The surface covered by the binder, on a lipoyl-binding domain-containing protein from an unclassified Planctomycetota bacterium, centres on a strand bearing acidic and basic side chains. Beside it lie a hydrophobic patch and a proline-containing loop. The binder is a nanobody. All structures and effects described here are computed, and none has been confirmed by experiment.

Target sequence: MTIKDRDIGIIVDRWTVPVYPPSTGRILEWYGKDYLYVRKGEPLYQFKYYVMQIKEDVPSPVTGILRIFVRADPDTDISTVTRIAEIKMDIPI

Starting nanobody: QVQLVESGGGSVQAGGSLRLSCAASGSTFGIDVMGWYRQAPGKQRELVAAIQSDGNTYYADFVKGRFTISRDNAKNTVYLQMNSLKPEDTAVYYCKALKKRSGSSGSSRSYWGQGTQVTVSS

Predicted starting complex, target first:
Amino acid sequence: MTIKDRDIGIIVDRWTVPVYPPSTGRILEWYGKDYLYVRKGEPLYQFKYYVMQIKEDVPSPVTGILRIFVRADPDTDISTVTRIAEIKMDIPI
Amino acid sequence: QVQLVESGGGSVQAGGSLRLSCAASGSTFGIDVMGWYRQAPGKQRELVAAIQSDGNTYYADFVKGRFTISRDNAKNTVYLQMNSLKPEDTAVYYCKALKKRSGSSGSSRSYWGQGTQVTVSS
């Protein structure tokens, strides 16, 4: 499958959606796979909240190609300022 | 499967108060957390407050005692009492519920409301 980039444009990546965790906590597992397609609303990763100790299957906010920046680590907390992934949306032609 | 309906948003002057409500309906058995997020223009959606089914509460640091979350279990409704409102509290407020998935690894699925606008004028 061929993924179409925004052409030769040197800037502007308005179809890239950054992903941040919903709270302080940790990523237990990624359901999405790096460099592969994910759909809006499908489970993207399992997140354990630090204070509440609840596990959430966090859904993908958009449809596109997933890029993972922070691996799952059941022993390390991250915060809402940590960019854990991004999703490059399909660009209709 | 779960529907969340927010109400109580509106416009108020700084120092004023608003009370948000979020009623859950549908398949509400197994909801273990309900809470509020907010999103201001140009900012990320952020957790404001949450309440667990056992009554335990959580508040973001920026709340600093100004907001109170509470729950009416008989009505499957949570409330956010917002006092001493500041212009920086201006945002769309979203209700979120976590419902435990059956037969899973103990994970919950999230459901969101449509959001209610809160505007605080100086």

Residues are numbered sequentially along each chain, not by an antibody convention. The nanobody's CDR3 loop runs along the target's Lys55, Glu56 and Asp57. Val33 in CDR1 and Ala50, Gln52 and Tyr58 in CDR2 cover the patch formed by target Val51, Met52 and Ile54, while framework residues Tyr37 and Gln44 reach target Pro22 and Tyr20, respectively. Each mutant is compared with the reference, the best design up to that point.

Ser107Asp alters a CDR3 serine that hydrogen bonds to target Gln46 and Asp57. The mutation is predicted to be strongly destabilizing for binding. No reliable pose emerges, so new contacts cannot be assigned. Aspartate is larger than serine, normally cannot donate a side-chain hydrogen bond, and would bring a negative charge close to Asp57, any of which could contribute.

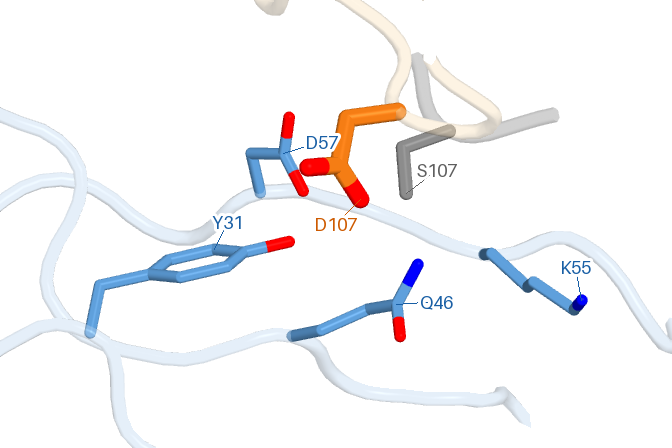
Ser107Asp laid onto the reference pose, with the old side chain gray, the new one orange, and target Tyr31, Gln46, Lys55 and Asp57 blue. Here and below, any dashes link polar atoms that lie close in one sampled model; the description keeps to bonds found in a majority of the models.

Ser110Gly removes a CDR3 hydroxyl that hydrogen bonds to target Glu56. Once it is introduced, the nanobody is predicted to bind more tightly, and this mutant becomes the reference. Gly110 only grazes Glu56, and the nanobody's Gln52 no longer rests on target Met52. Lost contacts do not explain a gain; perhaps glycine relieves crowding or lets the backbone settle more comfortably.

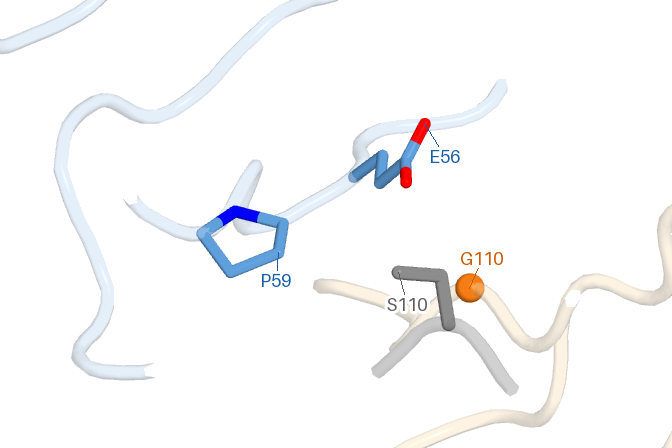
Ser110Gly, shown with target Glu56 and Pro59.

Lys96His replaces a CDR3 lysine that forms a hydrogen bond with target Tyr49 and a salt bridge with Glu56. Predicted binding is worse than for the reference. Histidine keeps the bond to Tyr49 and lies against its ring, but the salt bridge disappears. In the framework, Tyr37 gains a hydrogen bond to target Ser23 and Arg45 one to the Pro22 backbone, while Gln44 leaves Tyr20. These shifts apparently cannot make up for a short, mostly neutral side chain facing Glu56.

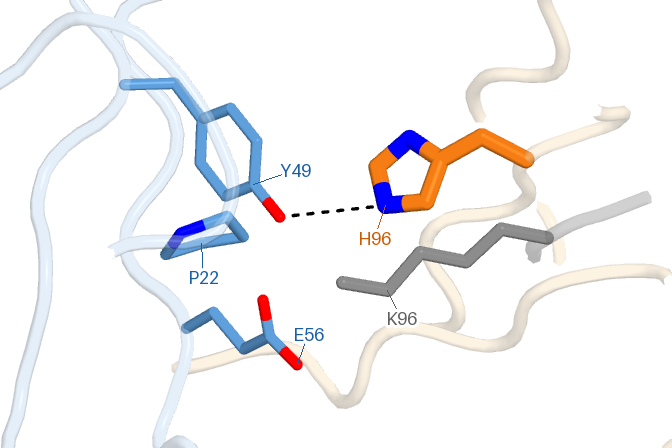
Lys96His, shown with target Pro22, Tyr49 and Glu56.

Gly106Lys adds a long, positive side chain at a CDR3 position that just brushes target Lys55. The computed effect on binding is destabilizing. The new lysine makes no more contact than glycine did, so the cause is uncertain. Repulsion from Lys55 and reduced loop flexibility are both plausible.

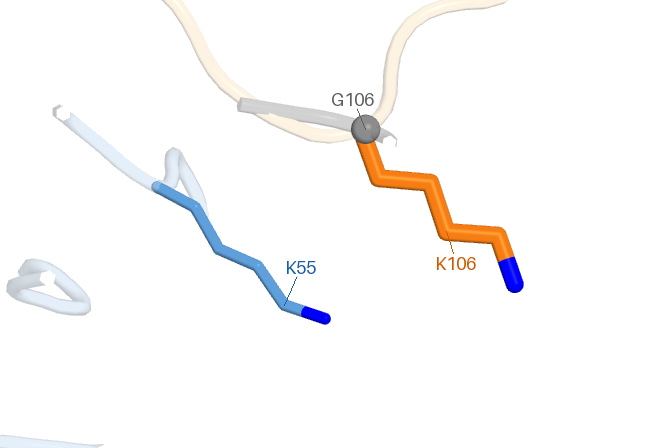
Gly106Lys, shown with target Lys55.

Arg101Asn changes a CDR3 arginine that lies against target Asp57 and forms a salt bridge with it. With asparagine in place, the nanobody is expected to be a weaker binder. Asn101 still hydrogen bonds to Asp57, but the charge pairing is gone, as is the bond from the nanobody's Ser107 to target Gln46. A neutral hydrogen bond seems an incomplete substitute for arginine's charge and reach.

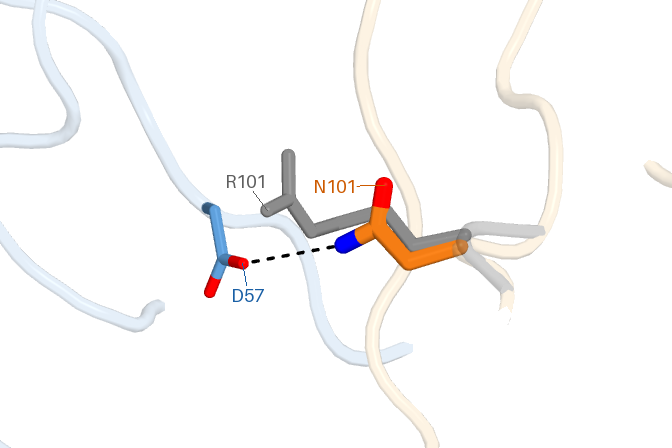
Arg101Asn, shown with target Asp57.

Ser108His concerns a CDR3 residue whose backbone hydrogen bonds to the backbones of target Lys55 and Asp57, much as neighbouring strands pair in a sheet. The mutant is predicted to bind better than the reference and takes its place, so the design now carries Ser110Gly+Ser108His. Histidine preserves the pairing, settles against target Ile54 and adds a hydrogen bond to the Lys55 backbone. Ser107 also gains a bond to the Asp57 backbone. The ring probably helps by offering both a packing surface and a polar group.

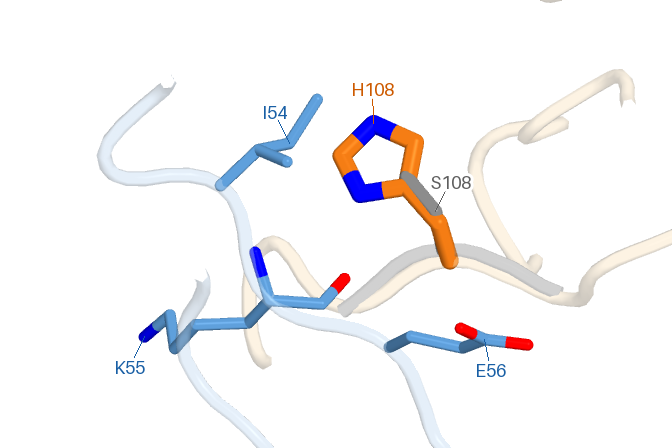
Ser108His, shown with target Ile54, Lys55 and Glu56.

Ser107Gln puts a longer, neutral side chain where serine now bonds to target Gln46 and to both the side chain and backbone of Asp57. The prediction is a severe destabilization of binding, with no dependable pose. Since glutamine is uncharged and can donate hydrogen bonds, the result suggests that size or geometry matters here apart from charge.

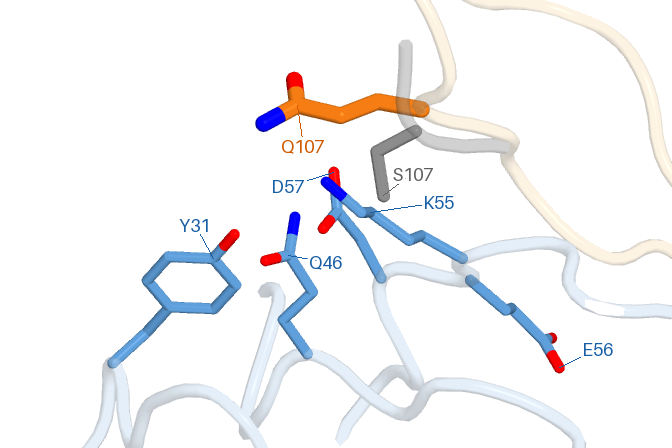
Ser107Gln, shown with target Tyr31, Gln46, Lys55, Glu56 and Asp57.

Lys96Tyr substitutes an aromatic ring for the lysine linking target Tyr49 and Glu56. This change yields a much weaker binder in the model, and the complex cannot be placed with confidence. Like histidine, tyrosine lacks lysine's flexible, charged arm, and its greater bulk may account for the heavier penalty.

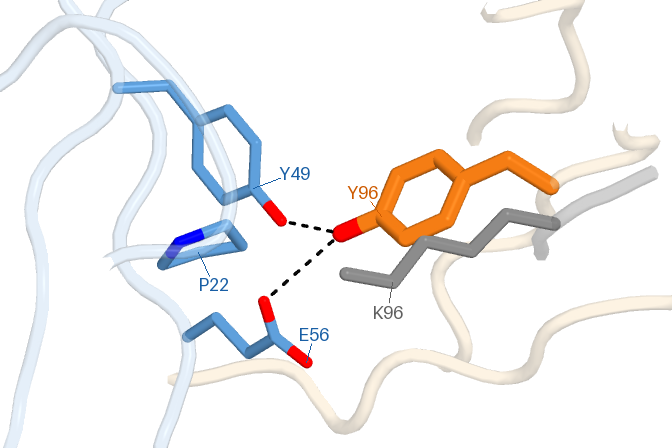
Lys96Tyr, shown with target Pro22, Tyr49 and Glu56.

Ser107Glu exchanges the hydroxyl bonded to target Gln46 and Asp57 for a carboxylate. Against the reference, predicted binding is far worse, and no credible pose is found. Glutamate probably combines the excess length of glutamine with repulsion from Asp57.

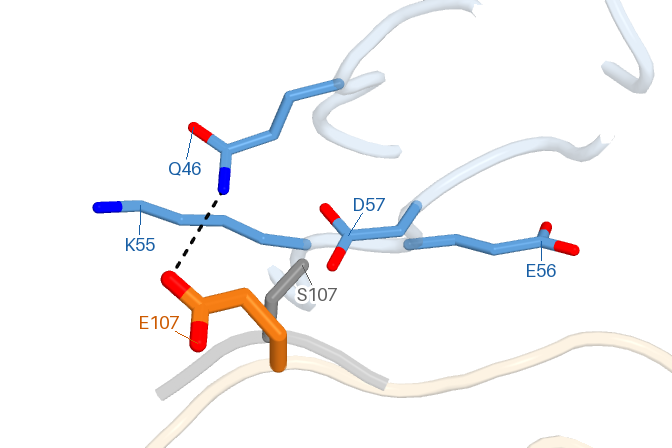
Ser107Glu, shown with target Gln46, Lys55, Glu56 and Asp57.

Ser107Asp is now tested in the Ser110Gly+Ser108His background, where the serine holds target Gln46 and Asp57, including the latter's backbone. It is again computed to be highly destabilizing and leaves the binding mode unresolved. The two nearby mutations do not rescue it. Taken together, the substitutions at 107 point to a snug site suited to a small hydroxyl.

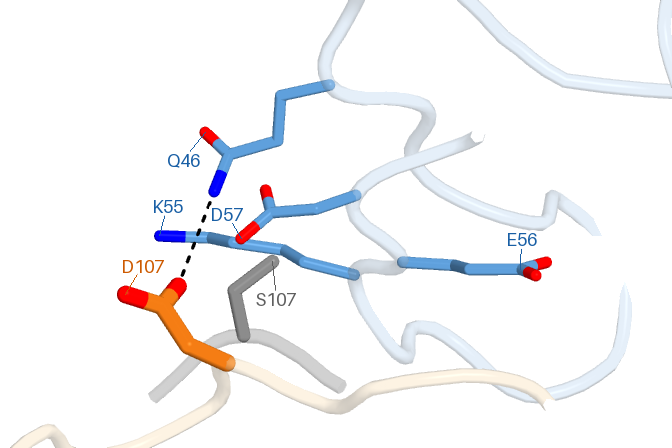
Ser107Asp in the newer background, shown with target Gln46, Lys55, Glu56 and Asp57.

Tyr58Thr shrinks a CDR2 side chain that rests on target Val51. After the exchange, the nanobody is predicted to bind neither more tightly nor more weakly, and the reference keeps its tyrosine. Threonine also touches Val51, which suggests that a modest side chain is enough for this contact.

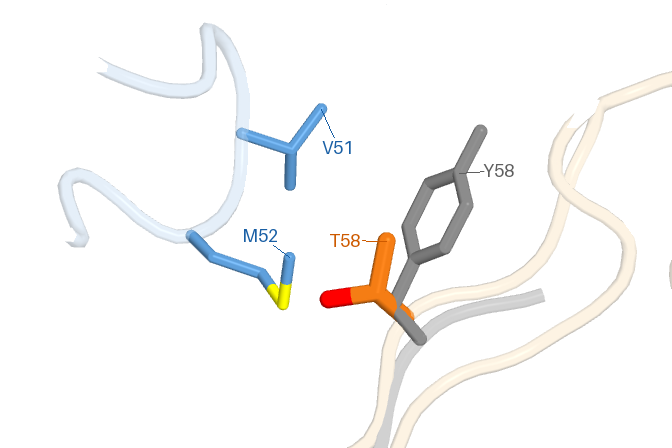
Tyr58Thr, shown with target Val51 and Met52.

His108Arg replaces the histidine that leans on target Ile54, pairs with the strand and makes an extra hydrogen bond to the Lys55 backbone. The mutant falls below the reference in predicted binding. Arginine retains the Ile54 contact and the backbone pairing, but the extra bond is lost, along with the one from Ser107 to the Asp57 backbone. Histidine's advantage may therefore lie in the placement of its polar ring more than in bulk.

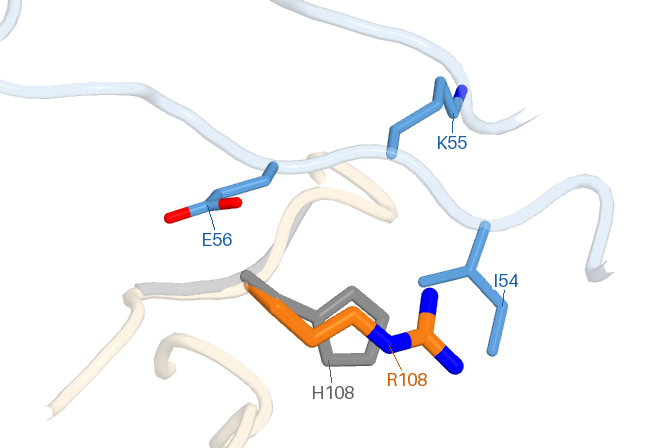
His108Arg, shown with target Ile54, Lys55 and Glu56.

Gly110Phe introduces a large ring where glycine makes only glancing contact with target Glu56. The modelled effect is sharply destabilizing for binding, and no trustworthy pose results. Given that glycine is favored even over serine, there is probably too little room for phenylalanine.

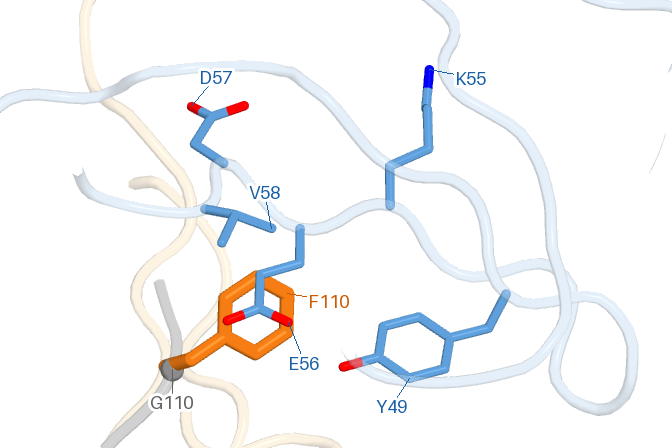
Gly110Phe laid onto the reference pose, with target Tyr49, Lys55, Glu56, Asp57 and Val58.

Leu98Ile rearranges a CDR3 side chain that sits against target Tyr49 and Glu56. Once isoleucine is present, the nanobody is expected to be a far weaker binder, with no well-defined position on the target. The two residues are isomers, so shape is the likely cause: isoleucine branches next to the backbone and may disturb the loop or fit the site poorly.

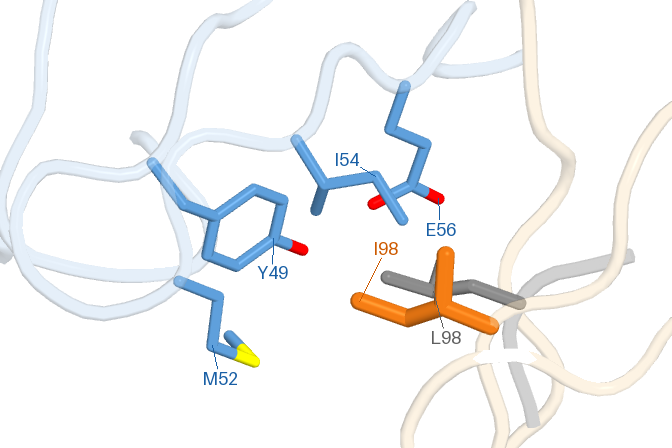
Leu98Ile, shown with target Tyr49, Met52, Ile54 and Glu56.

Ser105Gly removes the side chain of a CDR3 residue that hydrogen bonds through its own backbone to target Lys55. Predicted binding is about equivalent to that of the reference, which stays unchanged. Glycine keeps the bond, as befits a contact that needs no side chain. Ser107 loses its bond to the Asp57 backbone, suggesting that this particular link contributes little on its own.

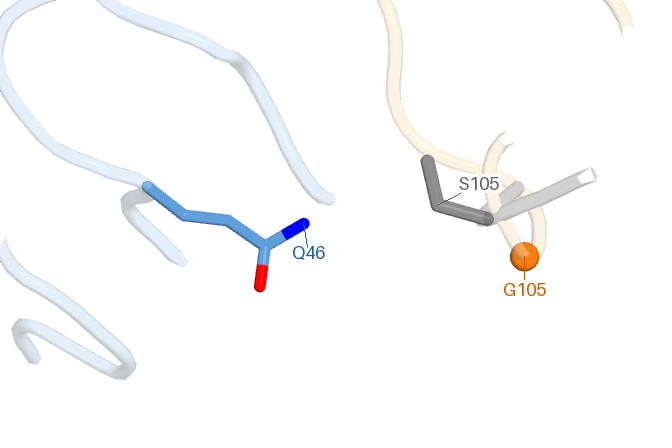
Ser105Gly, shown with target Gln46.

His108Pro places proline at the position that contacts target Ile54 and pairs with the backbones of Lys55 and Asp57. It is predicted to destabilize binding greatly, and the model finds no convincing arrangement. Proline has no backbone NH to donate and restricts the chain's angles, so it probably breaks the pairing that serine, histidine and arginine all maintain.

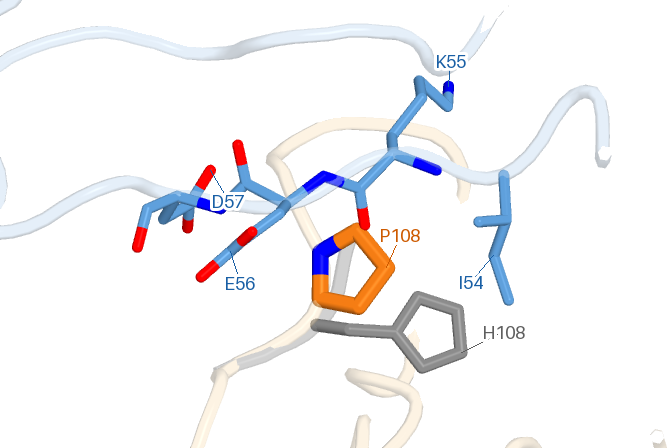
His108Pro laid onto the reference pose, with target Ile54, Lys55, Glu56 and Asp57.

Asp32Gln neutralizes a CDR1 residue that scarcely reaches target Ile54. The change leaves predicted affinity about where it was and is not carried forward. Glutamine is just as marginal a contact, consistent with a position on the rim of the interface.

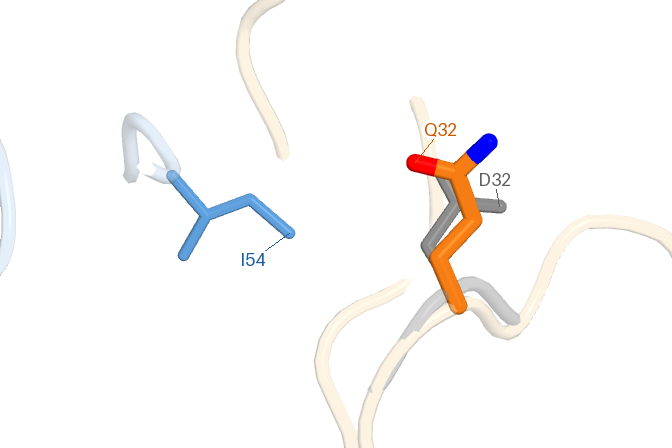
Asp32Gln, shown with target Ile54.

Gly110Gln puts a flexible, polar side chain on the glycine that skims target Glu56. Compared with the reference, computed binding is much worse, and the pose is uncertain. Glutamine could in principle hydrogen bond to Glu56, yet it fares as poorly as phenylalanine, which points to limited space or a backbone preference for glycine.

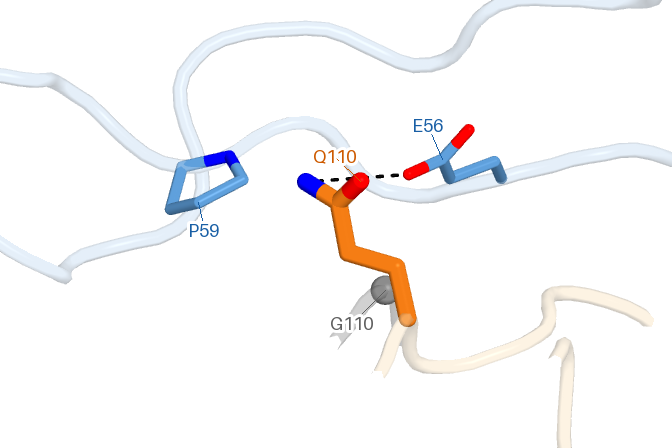
Gly110Gln, shown with target Glu56 and Pro59.

The best design overall is Ser110Gly+Ser108His. It is predicted to bind better than the starting nanobody, although its modelled interface carries only moderate confidence.

Final nanobody: QVQLVESGGGSVQAGGSLRLSCAASGSTFGIDVMGWYRQAPGKQRELVAAIQSDGNTYYADFVKGRFTISRDNAKNTVYLQMNSLKPEDTAVYYCKALKKRSGSSGSHRGYWGQGTQVTVSS

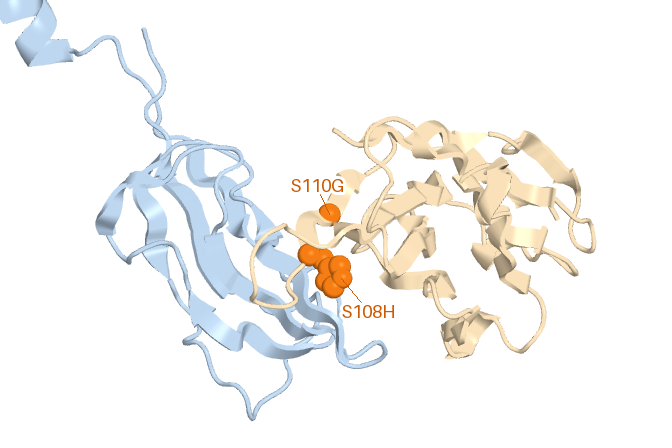
The whole final complex, with the target pale blue, the nanobody pale orange, and the changes from the start, Ser108His and Ser110Gly, marked by orange spheres.

For this target, the predictions favor a CDR3 that pairs its backbone with the strand from Lys55 to Asp57 and supplies positive partners for the two acids: Lys96 for target Glu56 and Arg101 for target Asp57. They also favor leucine at binder position 98, against Tyr49 and Glu56; a small hydroxyl at 107, bonded to Gln46 and Asp57; histidine at 108, covering Ile54 while bonding to the Lys55 backbone; and glycine at 110. The binder's Val33 and Tyr58 cover the hydrophobic patch, and positions 32, 58 and 105 each tolerate the one alternative tested.

The predictions argue against larger or acidic residues at 107, bulky ones at 110, proline or arginine at 108, isoleucine at 98, lysine at 106, and giving up either salt bridge. Along this strand, a close fit and an intact backbone pairing appear to matter as much as complementary charge.